# Designing a minibinder for a Bacteroidota monooxygenase

The target is an antibiotic biosynthesis monooxygenase from Bacteroidota.

Target sequence: MQTKRNLILHPMKKVLTGIALMAVLCMSCTSRMDRQSAEAVPTDSIIRINCMLSVKPEVRDAAIALSKELVEFSKKDVGNIDYDLFINASDSNRMMIFETWQDQSSLDIHSTAPHFTRIVPQLQSMGEMSIQVFKQAK

Starting binder: PSKVLAKATVLVLREDGWEEEIMQIILDGDDLVEAYLVLEDIVKDYFEGDEFTYKIEIFKYVN

Backbone model:
Amino acid sequence: MQTKRNLILHPMKKVLTGIALMAVLCMSCTSRMDRQSAEAVPTDSIIRINCMLSVKPEVRDAAIALSKELVEFSKKDVGNIDYDLFINASDSNRMMIFETWQDQSSLDIHSTAPHFTRIVPQLQSMGEMSIQVFKQAK
Amino acid sequence: PSKVLAKATVLVLREDGWEEEIMQIILDGDDLVEAYLVLEDIVKDYFEGDEFTYKIEIFKYVN
Repeated sequence: MQTKRNLILHPMKKVLTGIALMAVLCMSCTSRMDRQSAEAVPTDSIIRINCMLSVKPEVRDAAIALSKELVEFSKKDVGNIDYDLFINASDSNRMMIFETWQDQSSLDIHSTAPHFTRIVPQLQSMGEMSIQVFKQAK
Repeated sequence: PSKVLAKATVLVLREDGWEEEIMQIILDGDDLVEAYLVLEDIVKDYFEGDEFTYKIEIFKYVN
């Protein structure tokens, strides 16, 4: 009897004791919370990305087609573990690409790939995009 | 790949009347209802109090 290994749970409940320790395993850093990028983060951290896109109905089918193409090419990028498209069950105009990368270097290289530089700006122009990054120690 | 992702967005109502997003939690799974209920239980267990609100969205995998 085995559950999923992709269960992303991070309990960040109430820092009542004055201990302000943030362990970001499967949580995003939002605009209200700064990540200390200068801290000595291990170079072997798994990186997970939640890329949300909301579009108007008129461009939804085009955004989905572009997203599928991005997924197809990105799955082949060195260091990619997972790269998958999801659509909101209650609002087909909201979609998510959820990504898992071996390390930061692999993600950095992905951001310069021809499919990324061609497709991502188009998706950004079609709607509102937000990106959340989760780091997980190996 | 998982058939669904459930995403919880947790907000806190500040004393000045503004809502602040403080956390997102993502749970993957294969069943929509189960993923929703498990994630809701997790959020309620970790975020107790009237100052917290949350919403849960379900996303379905696209082949």

Nothing here is measured in a lab: all structures and mutation effects are computed predictions.

## The binder's strands and the target's sheet

Problem: How does the starting binder, the first parent, respond to L5F in strand 1 and V62W in the C-terminal loop?

Solution: The pair is predicted to be damaging and is dropped. Phe5 keeps leucine's contacts with target Phe86 and Phe98 and adds Met96. Trp62 retains its backbone hydrogen bond to target Leu85, leaving Phe86 for Ile64 and Lys68. The contacts alone do not explain the setback, though the larger side chains may fit less comfortably.

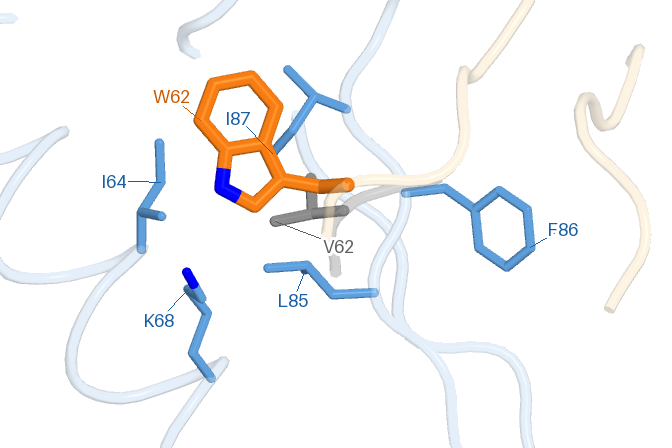
V62W near target Ile64, Lys68 and Leu85, with the old side chain gray, the new one orange and target residues blue. In every panel, a dashed line is a polar contact in that particular model; the text counts only contacts that most of the models share.

Problem: What follows from I25V and D28S in strand 2, with E57A in strand 3?

Solution: This variant is also predicted to be damaging, so the parent stays. Binder Glu57 hydrogen-bonds to target Asn88 and forms a salt bridge with Arg94, and alanine can do neither. Binder Leu5 also leaves target Phe86 and Phe98 as the binder shifts. Val25 and Ser28 replace residues without steady contacts, resting against target Ala23 and grazing Met22, respectively.

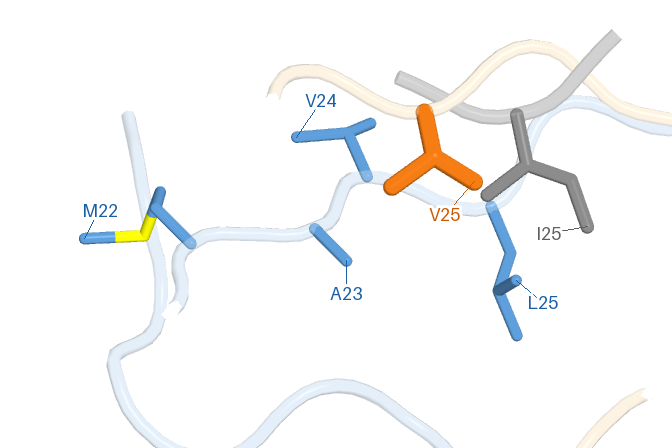
I25V near target Met22 and Ala23, with the old binder overlaid on the new pose.

Problem: What happens with L5N in strand 1 and D28N in strand 2?

Solution: The prediction is that they are damaging, and neither is kept. Binder Leu5 lies against target Phe86 and Phe98, whereas polar Asn5 only brushes Phe86. Binder position 28 has no steady contact either way, so a poor match between the amide at 5 and those oily rings is the likelier cause.

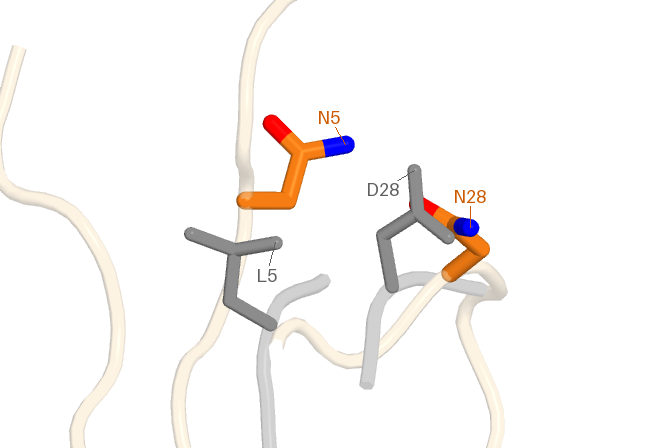
L5N and D28N, with no target residue close enough to be drawn.

## Strand 3 and its neighbors

Problem: How do E21R in strand 2, E48M in a loop and F59I in strand 3 fare together?

Solution: They are predicted to be severely damaging and are discarded. Binder Phe59 spans target Met52, Phe86, Ile87, Asn88 and Met96. Isoleucine reaches all but Met52, yet its branched shape may cover this surface less well than a flat ring. Arg21 moves from the edge of target Gln132 to Ser28 and Cys29, while Met48 finds no steady partner.

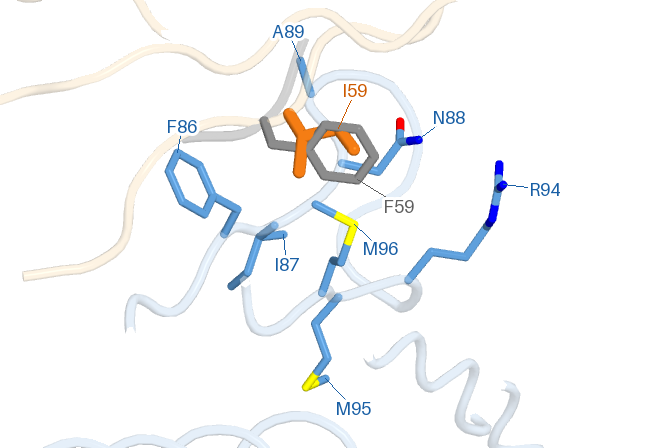
F59I among target Phe86, Ile87, Asn88 and Met96.

Problem: What is the effect of S2M and V4F in strand 1, with Y61N in strand 3?

Solution: The combination is predicted to be advantageous and becomes the parent. Asn61 gives up tyrosine's contact with target Asp84, stays on Phe86 and hydrogen-bonds to the Leu85 backbone. Met2 has no steady contact, and Phe4 only grazes target Phe86.

The binder also resettles. Its Lys7 leaves the like charge of target Arg94 and hydrogen-bonds to Gln132, its Leu5 gains target Met96, and its Ile22 meets target Phe134, although some other strand 2 contacts lapse. This rearrangement may explain the gain, but no single mutation can be credited.

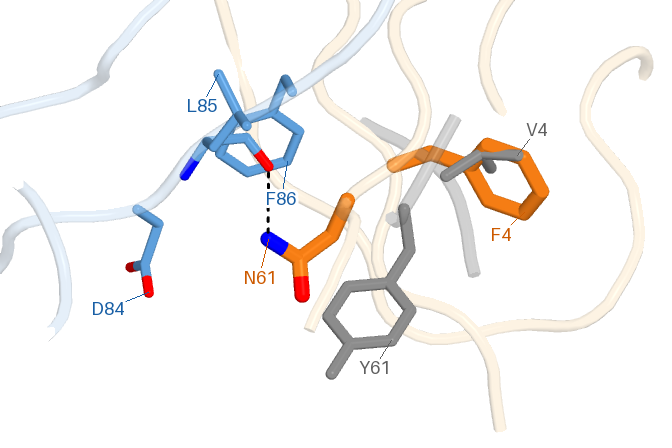
Y61N and V4F beside target Asp84, Leu85 and Phe86.

Problem: How does this parent take L5V, L27F and F59E, one in each strand?

Solution: The set is predicted to be severely damaging and is rejected. No reliable bound arrangement emerges, so only the parent's contacts offer clues. Binder Leu5 and Phe59 both cover target Phe86 and Met96, and shortening one while charging the other plausibly spoils that hydrophobic patch. Binder Leu27 has no steady contact to lose.

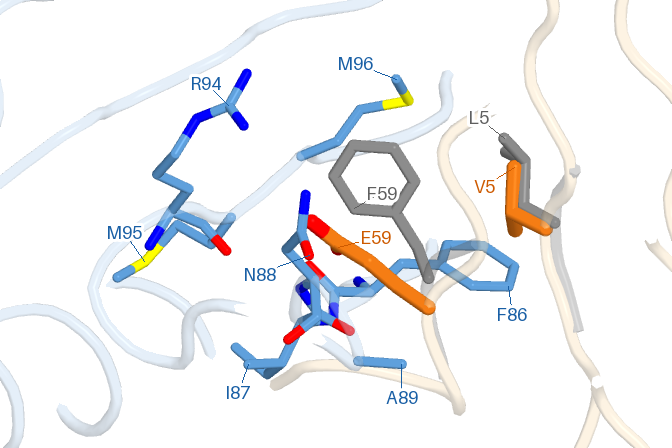
F59E and L5V laid onto the parent's pose, near target Phe86, Asn88 and Met96.

Problem: What do E34Q in the helix and I58V in strand 3 do?

Solution: They are predicted to be tolerated, with no real gain, so the parent stands. Val58 loses isoleucine's packing against target Ala89 but preserves the backbone hydrogen bond to it, suggesting that the main chain matters more here. Binder position 34 makes no steady contact before or after.

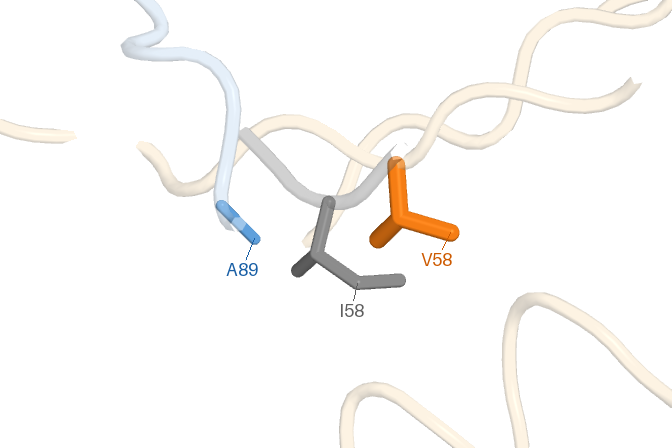
I58V next to target Ala89.

Problem: What comes of W18F and E20L in strand 2, plus E57M in strand 3?

Solution: Together they are predicted to be damaging and are set aside. Uncharged Met57 loses glutamate's hydrogen bond to target Asn88 and its salt bridge with Arg94. Binder positions 18 and 20 have no steady target contacts in either form, which points to 57, though an effect on the binder's fold remains possible.

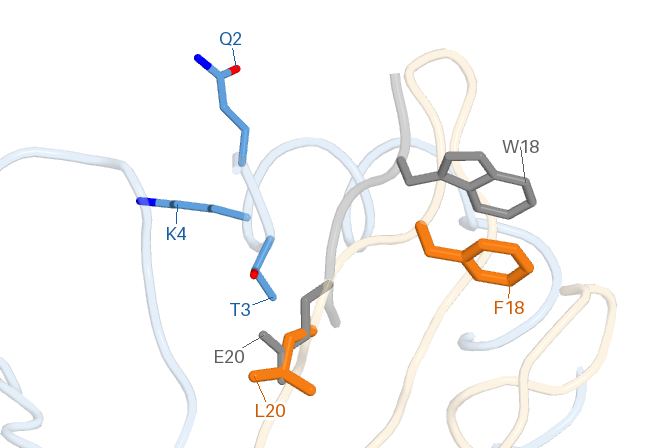
E20L and W18F near target Gln2, Thr3 and Lys4.

Problem: What happens when K3R in strand 1 accompanies N61Y in strand 3?

Solution: This pair is predicted to be advantageous, and both mutations pass into the new parent. The restored Tyr61 lies against target Asp84 and Phe86, giving up asparagine's hydrogen bond to Leu85. Arg3, like lysine, only skims target Phe86. Since one gain removes Tyr61 and another restores it, the value of this position may depend on its neighbors, or the gains may come from strand 1.

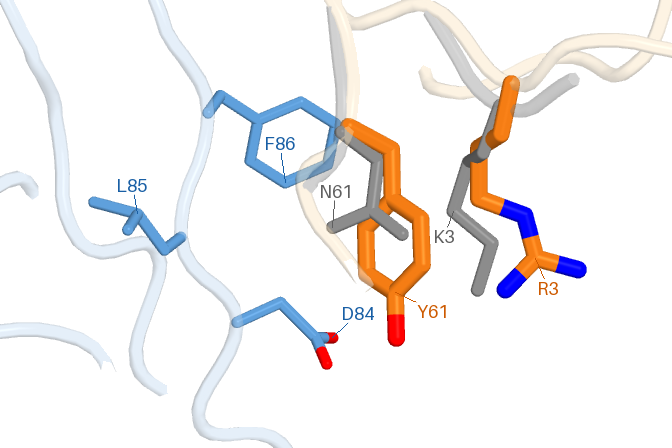
N61Y and K3R beside target Asp84, Leu85 and Phe86.

Problem: How do F4G, I26M and Y61A, in strands 1, 2 and 3, affect the design?

Solution: The variant is predicted to be severely damaging and goes no further. Ala61 still touches target Phe86 but loses Asp84, and Met26 trades target Phe86 for Asn50 and Met96. Gly4 remains marginal to the interface but may loosen its strand. Binder Arg3 gains salt bridges to target Asp82 and Asp84, which apparently cannot offset these changes and the loss of binder contacts from Leu5, Lys7 and Ile22.

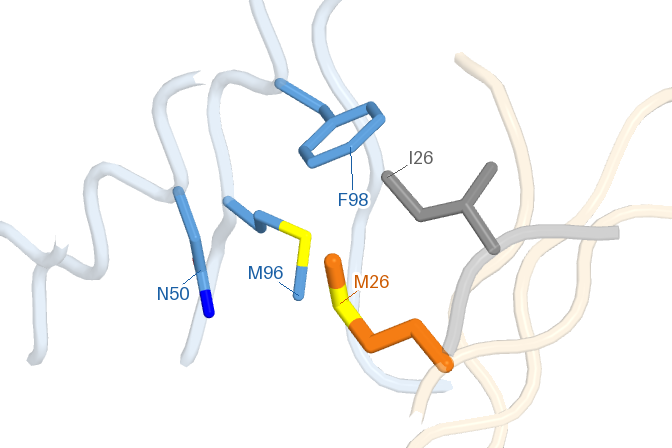
I26M against target Asn50, Met96 and Phe98.

## The rim and the C-terminal loop

Problem: What is the result of E20D and E21A in strand 2?

Solution: The pair is predicted to be tolerated, and the parent is retained. Binder position 20 has no steady contact with either acid, and Ala21 forfeits only a glancing touch on target Met12. There seems to be little here to lose.

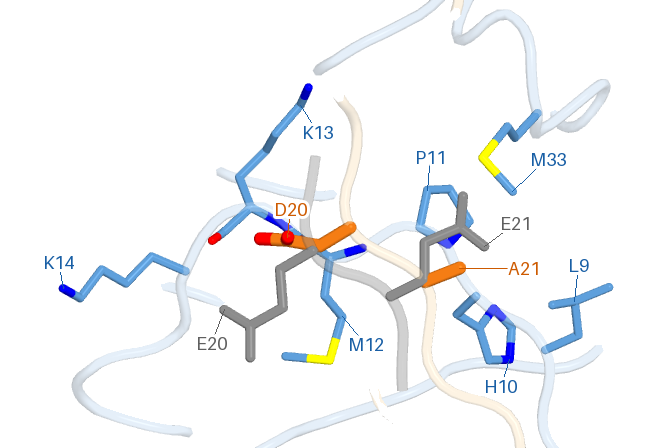
E20D and E21A near target residues Leu9 to Lys14.

Problem: How do E20I in strand 2, D45A in the helix and N63F at the C-terminus perform?

Solution: These too are predicted to be tolerated and are not adopted. Phe63 replaces a backbone hydrogen bond to target Lys68 with packing on Lys68, Val71 and Glu72 and a backbone bond to Leu85. Binder Val62 loses target Lys68, so the exchange may simply balance. Ile20 and Ala45 have no steady partners.

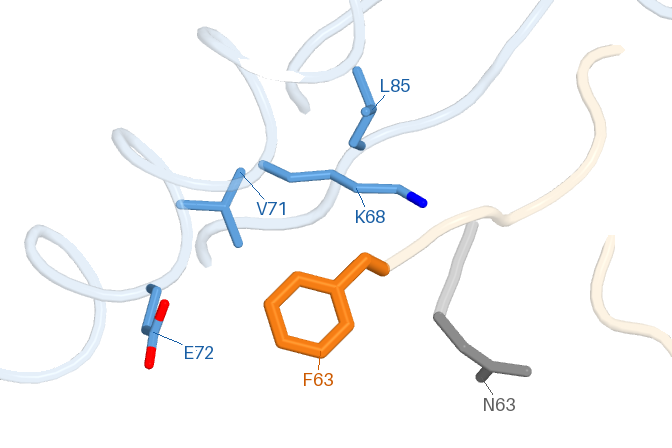
N63F among target Lys68, Val71, Glu72 and Leu85.

Problem: What about E21I in strand 2 with D45E in the helix?

Solution: The predicted effect is neutral, leaving the parent in place. Ile21 drops the faint contact with target Met12, and Glu45 keeps its negative charge without engaging the target. Both positions appear peripheral.

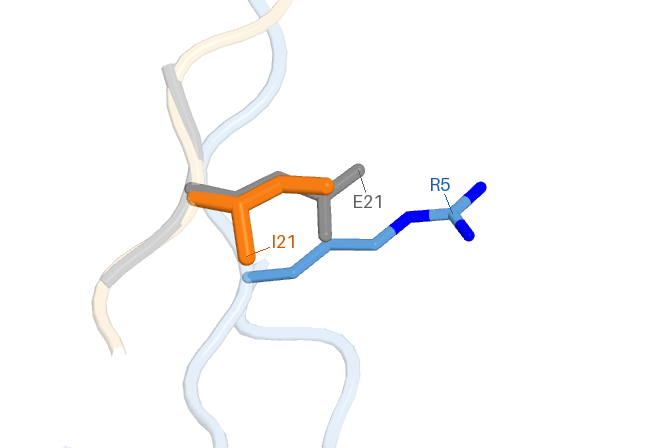
E21I near target Arg5.

Problem: What follows from I22V in strand 2, F59N in strand 3 and N63Q at the C-terminus?

Solution: The trio is predicted to be severely damaging and is abandoned. Asn59 only brushes target Asn88, losing the ring's packing across Phe86, Ile87 and Met96. Val22 loses target Phe134, and Gln63 moves from target Lys68 to Phe86. Other mutations at 63 are tolerated, so lost hydrophobic packing is the likelier cause, especially as every variant lacking Phe59 suffers heavily.

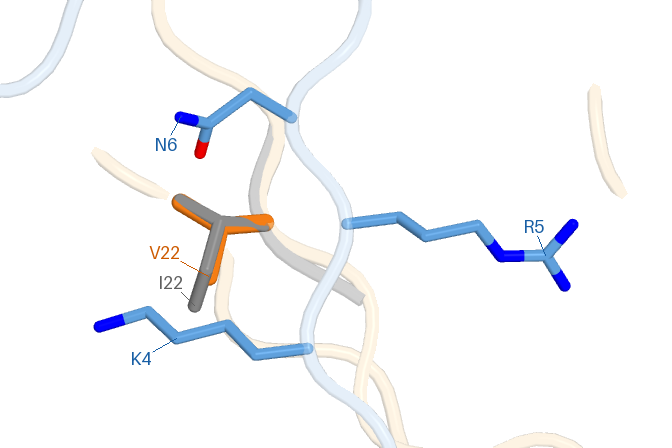
I22V near target Lys4, Arg5 and Asn6.

## The sheet face and its margins

Problem: How does the parent respond to L5K in strand 1 and E57R in strand 3?

Solution: Severe damage is predicted, and neither mutation is kept. Lys5 maintains leucine's contacts with target Phe86, Met96 and Phe98 and adds a hydrogen bond to Asn50, but brings a charge into a greasy patch. Arg57 loses the bonds to target Asn88 and Arg94 and now shares the latter's charge. Either mismatch could be responsible.

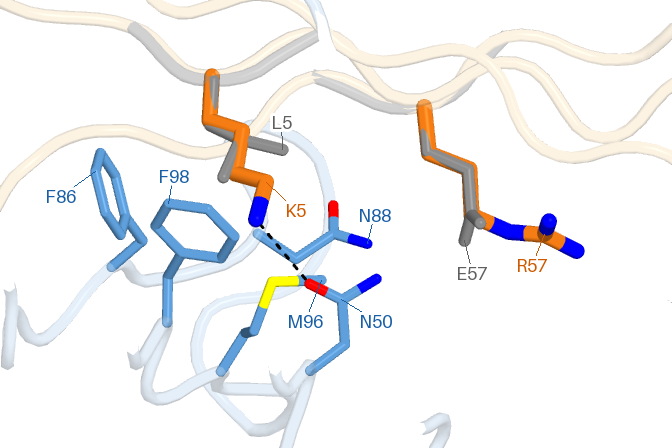
L5K and E57R with target Asn50, Phe86, Asn88, Met96 and Phe98.

Problem: What do E57D in strand 3 and N63D at the C-terminus do?

Solution: They are predicted to be tolerated, and the parent carries on. The shorter Asp57 loses both the hydrogen bond to target Asn88 and the salt bridge with Arg94, while Asp63 only grazes target Lys68. Those particular bonds therefore seem dispensable. Variants with alanine, methionine or arginine at 57 all decline, so negative charge may be what counts.

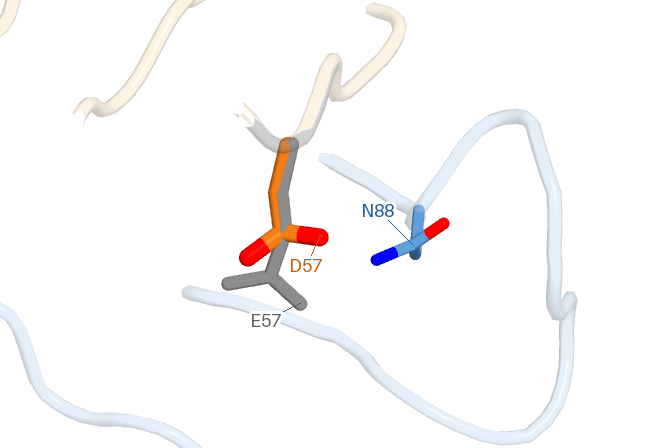
E57D beside target Asn88.

Problem: How do E20K and M23I in strand 2 combine with D45K in the helix?

Solution: The set is predicted to be tolerated but does not replace the parent. None of these binder positions contacts the target steadily before or after, which probably explains why even two charge reversals make little difference.

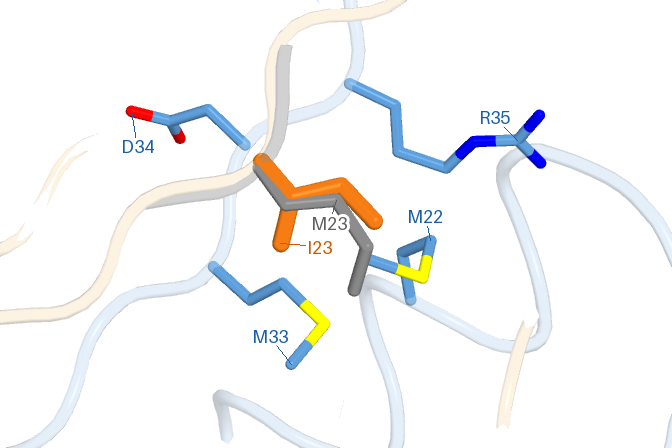
M23I near target Met22, Met33, Asp34 and Arg35.

Problem: What is the effect of D45E in the helix and K60G in strand 3?

Solution: Little change is predicted: the mutations are tolerated, and the parent remains. Gly60 keeps lysine's backbone hydrogen bond to target Ile87, an interaction that needs no side chain. Glu45 again has no steady contact.

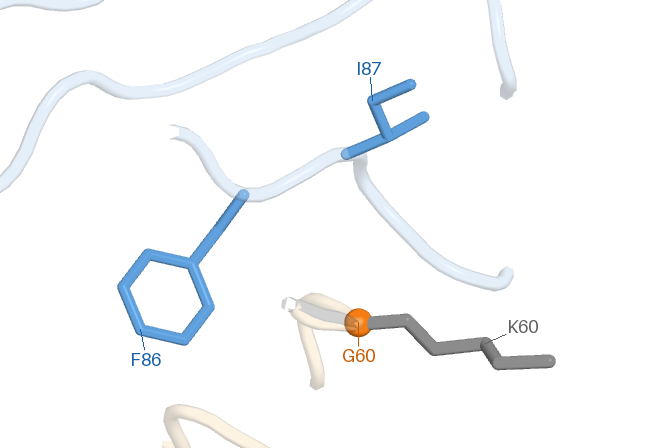
K60G beside target Phe86 and Ile87.

Problem: What comes of F4I in strand 1 and L27M in strand 2?

Solution: This variant is predicted to be tolerated and is not carried forward. Ile4 grazes target Phe86 as phenylalanine does, and Met27 newly brushes target Thr3 and Asn6. Binder Arg3 gains a salt bridge to target Asp84, and binder Glu34 a hydrogen bond to target Thr3, without evident benefit.

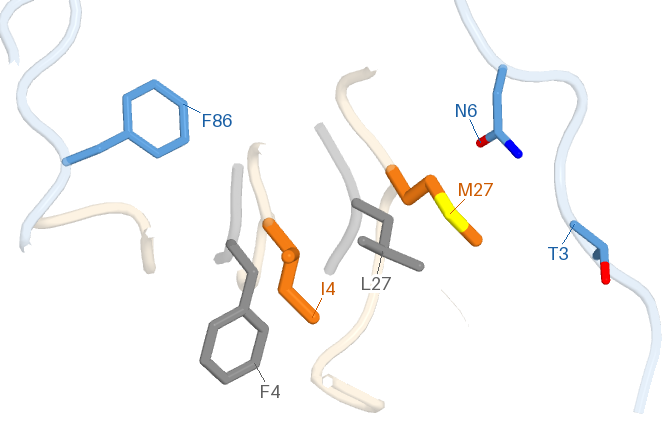
L27M and F4I with target Thr3, Asn6 and Phe86.

## What the predictions favor

The best design carries S2M, K3R and V4F and is predicted to be far better than the start, with a confidently modelled interface. None of these residues makes more than a glancing contact, so they may act through how the binder sits.

Final binder: PMRFLAKATVLVLREDGWEEEIMQIILDGDDLVEAYLVLEDIVKDYFEGDEFTYKIEIFKYVN

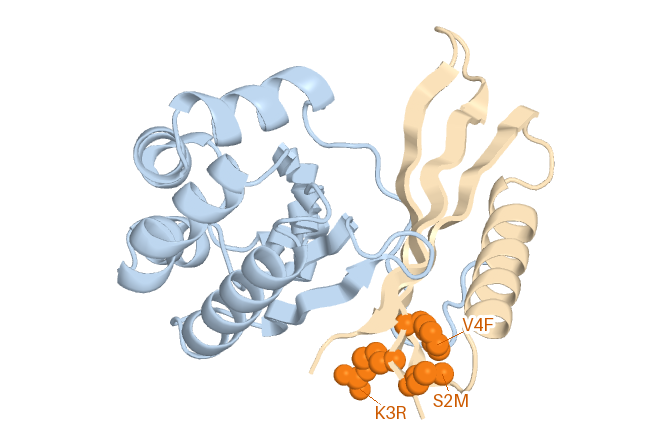
The final complex, with the target pale blue, the binder pale orange and side chains that differ from the start as orange spheres.

The predictions favor a binder that extends the target's sheet, with positions 58, 60 and 62 forming backbone hydrogen bonds to target Ala89, Ile87 and Leu85. Smaller side chains are tolerated at 58 and 60.

Over the target's hydrophobic patch of Phe86, Met96 and Phe98, they favor an aromatic ring at binder position 59 and leucine at 5. Binder Ile26 adds to this packing, Ile22 covers target Phe134, and Tyr61 rests on target Asp84 and Phe86, though asparagine also serves at 61. An acid is preferred at binder position 57, near target Arg94, while binder Lys7 and Gln24 hydrogen-bond to target Gln132 and Asn50. Binder positions 20, 21, 45 and 63 accept varied side chains.

The changes to avoid are replacing binder Phe59, putting polar or charged residues at 5, removing the negative charge at 57, and adding bulk at 5 and 62 together. Because every variant combines mutations, these preferences are inferred from patterns across variants.